Biochemist: The target is a bacterial four helix bundle protein: MMAKFRFQDLLIWQRAIVVGNKLIDISEKLEEIKKFRFAEQLRVAALSVSNNIAEGSGSNSTADFRRFLNFAHRSVFENANIILVLNLRLLVSDKDLADLLEDLDILARMISSFSKSLK

The starting minibinder is: DAFEEMAVSKLRELAEKYNSGEISEEEAKDWLKRRIGLGIDDQEFLNEVLDLFRKMDLKAALRLVLRTFFGIN

A model of the two together, with the target as the first chain:
């Protein structure tokens, strides 16, 4: 039986890795067209959201957990900025942009609500 | 949708344990509080979620959680 970490049960983490995988799929398409620097930056930003949630869930205190959740929230905004830049450069379609911005907005709101719920 | 599938799968695991009696009502509510937020004391909300667990209507349970607590559809 495989060990499970507590963050695997969090809805915010589950959404973050799904959205993150969509962003990583885009980074792979960027690599196919030799946009390596954009791909690398997007991949790092995509993983940053779920990484901060996971790291925060291991915190010793609620205050520390909230601090990491704030970092995760800000990383969602970073991802939104990157995909907007990619769209302006015609590397992300208008349809993909709209879908991803909706996903990121929902994710940001979920992280915020969860963070406020901590006591 | 991959998020819905993952979230429903996790809720199904909990619902099956609750319905079989492997975990108590109190244990199931505690798990829901930890997954949604540590400060949830709304017993009516938690009871509604557990009622949906009894019916195995896990998509409705997820939607109720997302709408009520996270403010999204």
């Amino acid at each position: 039986m495989m060990a499970k970490f507590r963050f695997q049960d969090l809805l915010i983490w589950q959404r973050a890795i799904v959205v993150g995988n969509k962003l990583i799929d885009i980074s792979e398409k960027l690599e196919e067209i030799k946009k390596f620097r954009f791909a690398e930056q997007l991949r790092v930003a995509a993983l940053s959201v779920s990484n901060n949630i996971a790291e925060g869930s291991g915190s010793n205190s609620t205050a520390d957990f909230r601090r990491f959740l704030n970092f995760a929230h800000r990383s969602v905004f970073e991802n939104a900025n990157i995909i907007l830049v990619l769209n302006l450069r015609l590397l992300v379609s208008d349809k993909d942009l709209a879908d991803l911005l909706e996903d990121l907005d929902i994710l940001a709101r979920m992280i915020s609500s969860f963070s406020k719920s901590l006591k | 949708d991959a998020f819905e599938e993952m979230a429903v799968s996790k809720l199904r695991e909990l619902a099956e344990k609750y319905n079989s009696g492997e975990i108590s009502e109190e244990e199931a509510k505690d798990w829901l509080k930890r997954r949604i937020g540590l400060g949830i004391d709304d017993q009516e909300f938690l009871n509604e979620v557990l009622d949906l667990f009894r019916k195995m209507d896990l998509k409705a349970a997820l939607r109720l959680v997302l709408r009520t607590f996270f403010g999204i559809n």

All structures and binding effects here are computed predictions, not experimental measurements.

How do the binder changes A7→E, K10→A, L38→A and F70→G together affect affinity?

Structural biologist: Predicted affinity falls sharply, and no reliable pose emerges. In the starting design, our reference, binder K10 forms a salt bridge with target D9, L38 rests on target L118, and F70 covers target M110, S113 and F114. Binder A7 just grazes target L11 and Q14. Losing both charge pairing and nonpolar surface could explain the fall, but no single change can be blamed.

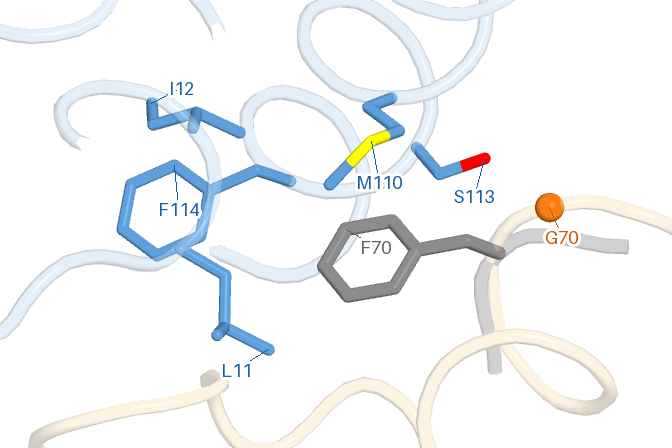
Binder F70→G overlaid on the reference pose, with the old side chain gray, the new one orange, and target L11, I12, M110, S113 and F114 blue. Dashes in these pictures mark polar contacts in a single prediction; some don't hold up in repeat predictions, and the text doesn't count them.

Biochemist: Do F3→L and L62→I push affinity up or down?

Structural biologist: Far down, in the prediction. In the reference, binder F3 in helix 1 lies against target Q14, R15 and V18, while L62 in helix 4 meets target L11. The variant has no dependable pose. Both replacements remain hydrophobic, so shape may matter at one or both sites.

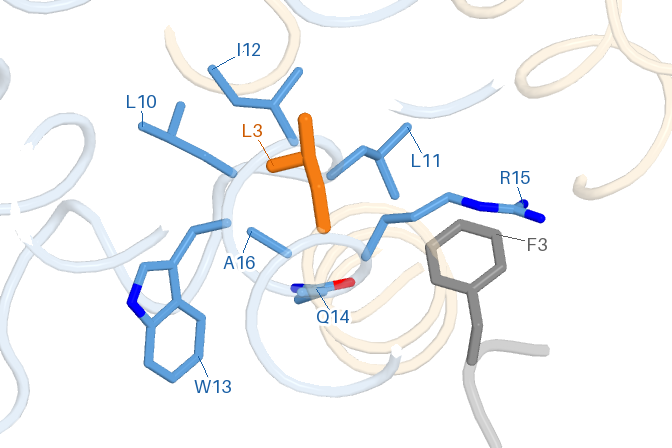
Binder F3→L overlaid on the reference pose, near target L11, Q14 and R15.

Biochemist: In which direction does M6→F shift affinity?

Structural biologist: Downward; affinity is expected to drop. Binder M6 in helix 1 touches target Q14. The ring keeps that contact and adds target W13, but binder A2 loses target V18. Perhaps the rigid ring displaces the start of the helix.

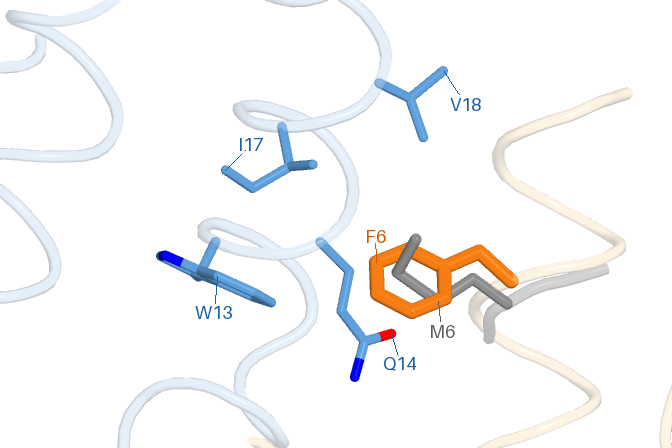
Binder M6→F with target W13, Q14, I17 and V18.

Biochemist: Does L38→P improve binding, or is it a liability?

Structural biologist: It improves predicted binding and becomes the reference. Leucine in this binder loop contacts target L118, whereas proline reaches both F114 and L118. Binder F69 also gains target S113, though F70 gives up target F114. Proline restricts the backbone and may steady the loop against this nonpolar patch.

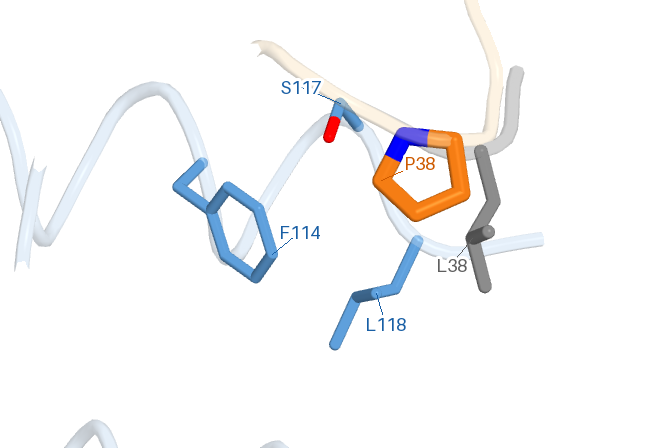
Binder L38→P with target F114, S117 and L118.

Biochemist: How would binding shift if the binder took on L66→S?

Structural biologist: It is predicted to weaken greatly. Binder L66 in helix 4 sits against target M110, while serine makes no lasting contact. A small polar group probably leaves a gap in the hydrophobic packing.

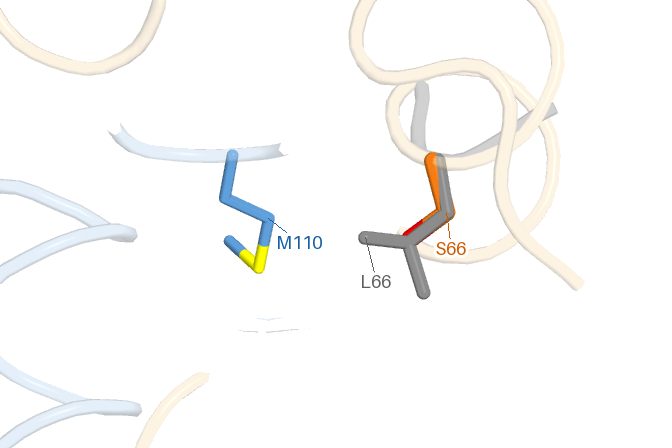
Binder L66→S with target M110.

Biochemist: Should the combination A2→M, W31→E, R35→F and F69→N be avoided?

Structural biologist: No, it boosts modelled binding, and all four changes carry forward. In binder helix 2, F35 loses arginine's salt bridge to target D9 but lies along D9, L10, L11 and Q14, keeping the backbone hydrogen bond to L11. Binder E31 lacks tryptophan's faint contact with target D9, and M2 meets target V18 as alanine does. Binder N69 trades packing against target S113 and S117 for a backbone hydrogen bond to S113. Their contributions can't be separated here.

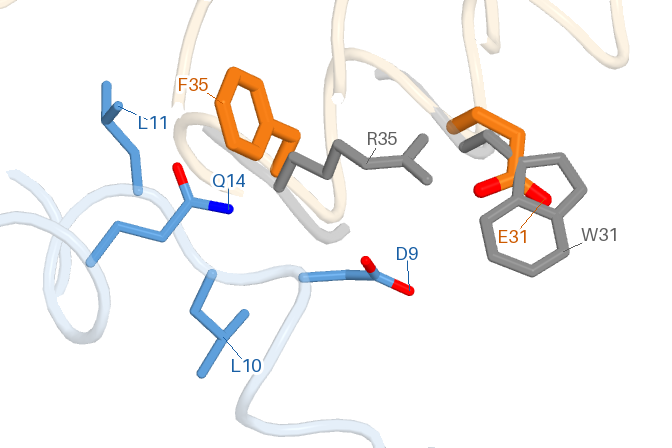
Binder R35→F and W31→E with target D9, L10, L11 and Q14.

Biochemist: What is the effect of M6→V, G39→H, L66→I and F70→W on affinity?

Structural biologist: Computed affinity decreases steeply, with no trustworthy pose. In the reference, binder M6 touches target Q14, G39 bonds backbone to backbone with target S117, L66 skims target L11 and M110, and F70 covers those two and S113. Larger rings or altered branching might spoil the fit, but the cause isn't isolated.

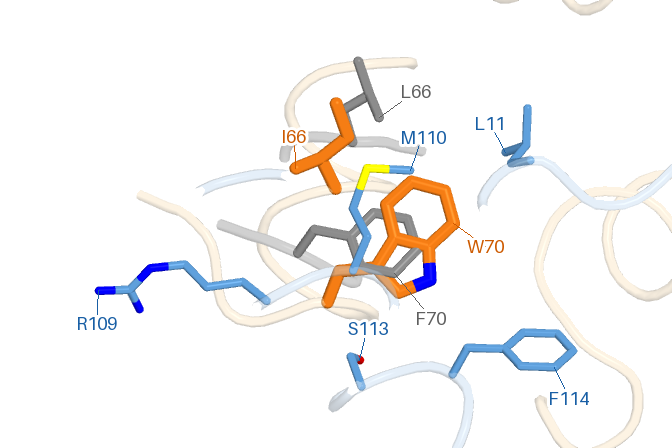
Binder F70→W and L66→I overlaid on the reference pose, near target L11, M110 and S113.

Biochemist: Would you say G39→N moves affinity up or down?

Structural biologist: Down, by prediction. This binder loop residue keeps its backbone bond to target S117, adds hydrogen bonds to the backbone of target S117 and L118, and leans on S117 and K119. Those gains don't explain the drop; possibly the loop needs a conformation that glycine adopts more easily.

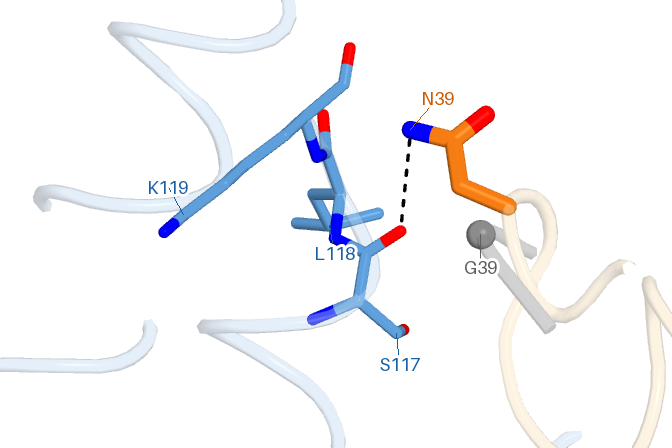
Binder G39→N with target S117, L118 and K119.

Biochemist: Which way do you predict F70→Y shifts affinity?

Structural biologist: Downward; modelled affinity drops. Either ring in binder helix 4 contacts target L11, M110 and S113, with a backbone hydrogen bond to R109. The contacts give no explanation, though the added hydroxyl may be awkward to accommodate in this reference.

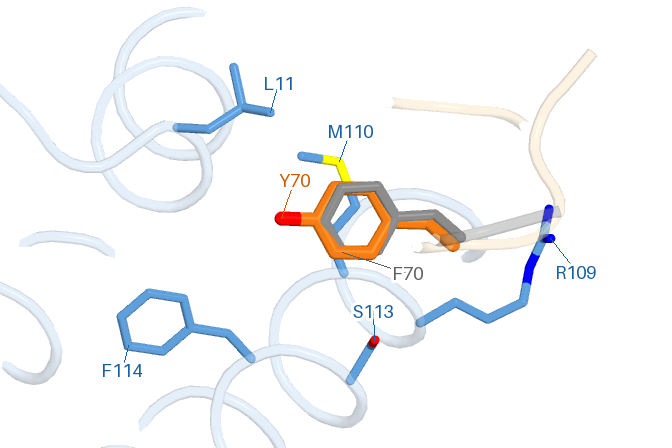
Binder F70→Y with target L11, R109, M110 and S113.

Biochemist: Is F35→R an improvement or a liability?

Structural biologist: A large predicted improvement, and the new reference. Restoring the binder's arginine gives up packing against target L10, L11 and Q14 but recovers the salt bridge to D9. Binder R34 also gains a hydrogen bond to the backbone of target R6. Charge pairing seems to outweigh nonpolar coverage here, suggesting that the earlier combination succeeds despite its phenylalanine.

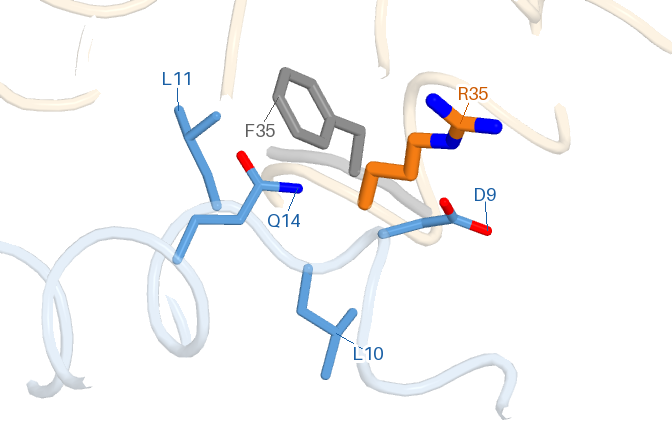
Binder F35→R with target D9, L10, L11 and Q14.

Biochemist: How would binding respond to V65→I with N69→A?

Structural biologist: It is expected to strengthen, so both helix 4 changes join the reference. Binder I65, like valine, only brushes target L11, and A69 loses the hydrogen bond to target S113. Elsewhere, binder I36, L66 and I72 gain packing against target L11, M110 and R109, respectively, while binder F3 and L62 leave L11. The benefit may come from this resettling, and neither change alone can be credited.

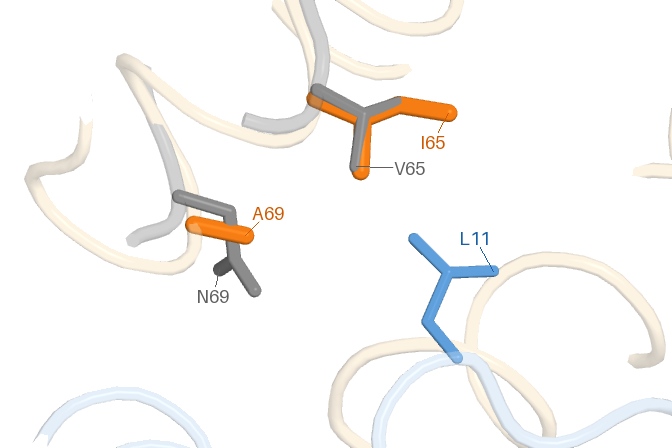
Binder N69→A and V65→I with target L11.

Biochemist: Should I36→V be avoided?

Structural biologist: Not necessarily; it is predicted to be neutral, and the reference stays. Binder I36 in helix 2 presses against target L11, while the shorter valine only grazes L11 and F114. That packing appears dispensable.

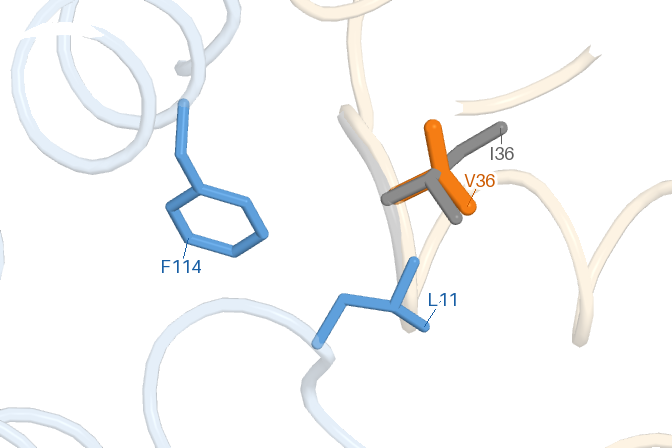
Binder I36→V with target L11 and F114.

Biochemist: What does I72→K do to affinity?

Structural biologist: Predicted affinity decreases. Binder I72, in the terminal loop, nestles against target I106 and R109. Lysine scarcely reaches R109, and binder L66 loses target M110. A positive charge probably suits neither the nonpolar isoleucine nor the neighboring arginine.

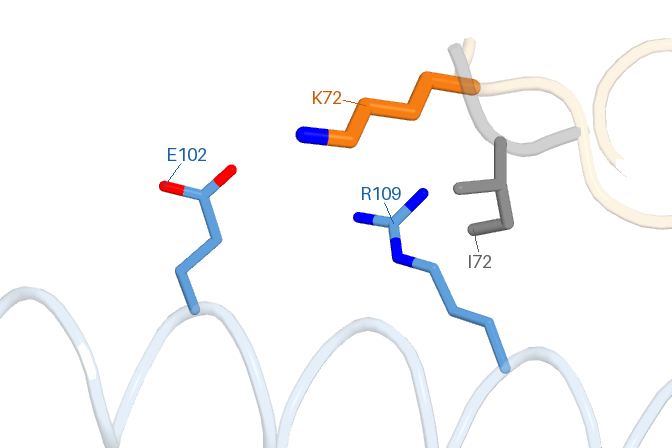
Binder I72→K with target E102 and R109, the old binder overlaid on the new pose.

Biochemist: On the present reference, does F70→Y push affinity up or down?

Structural biologist: Neither, it seems from the prediction, so phenylalanine stays. The binder's tyrosine keeps target M110 and S113 but loses L11. Its earlier penalty apparently depends on context, since the binder now differs at positions 35, 65 and 69.

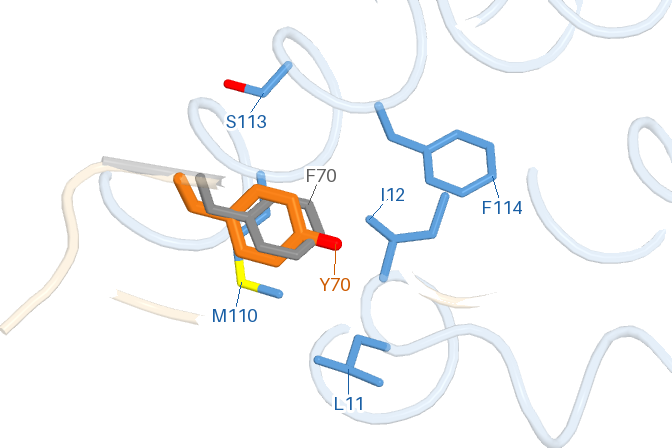
Binder F70→Y with target L11, M110, S113 and F114.

Biochemist: In which direction do M2→A and I36→V together move affinity?

Structural biologist: Neither; computed affinity is about the same, and the reference holds. Binder A2 still reaches target V18, and V36 again loosens the contact with target L11. Since I36→V alone is neutral, methionine's extra length probably adds little.

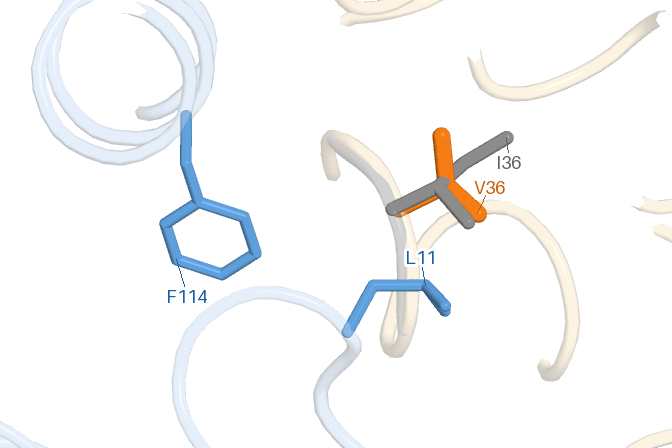
Binder I36→V with target L11 and F114.

Biochemist: Does F3→S help binding, or is it a liability?

Structural biologist: It's a predicted liability. Serine keeps target V18 but loses the ring's contacts with Q14 and R15, while binder L62 replaces I36 against target L11. Serine is probably too small to span that stretch of target helix.

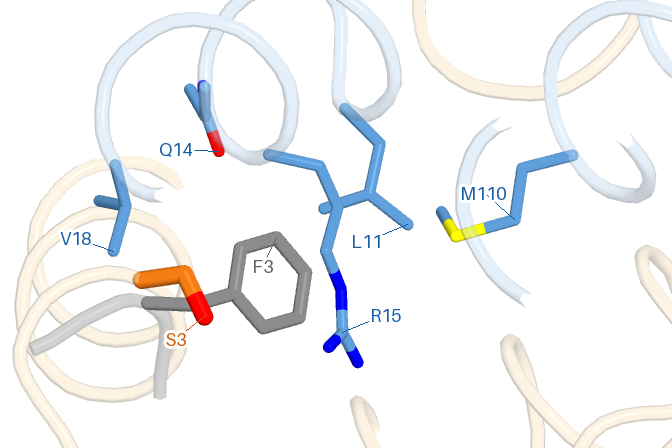
Binder F3→S with target L11, Q14, R15 and V18.

Biochemist: Which design ranks best overall?

Structural biologist: The current reference, predicted to bind far better than the start. It differs by A2→M, W31→E, L38→P, V65→I and F69→A, and reads: DMFEEMAVSKLRELAEKYNSGEISEEEAKDELKRRIGPGIDDQEFLNEVLDLFRKMDLKAALRLILRTAFGIN

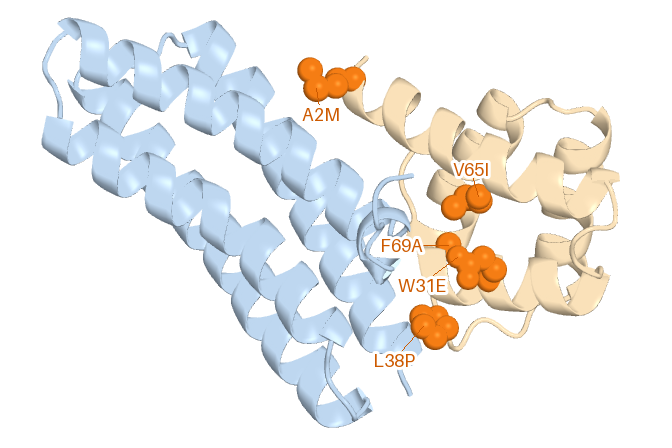
The whole final complex, with the target pale blue, the binder pale orange, and side chains that differ from the start as orange spheres.

Biochemist: What does this target want from a binder?

Structural biologist: The predictions favor positive charge around target D9, most clearly arginine at binder position 35, alongside K10 and R34. In the following binder loop, they favor proline at 38 against target F114 and L118, and glycine at 39 bonding to the backbone of target S117.

They also favor well-fitted hydrophobic side chains: binder F3 and M6 along the target helix bearing Q14, L66 and F70 over target M110, and I72 beside target I106. Binder position 2 tolerates alanine and 36 valine, while tyrosine at 70 is neutral at best. They disfavor serine at binder position 3 or 66, phenylalanine at 6 or 35, asparagine at 39 and lysine at 72, even though some of these add contacts.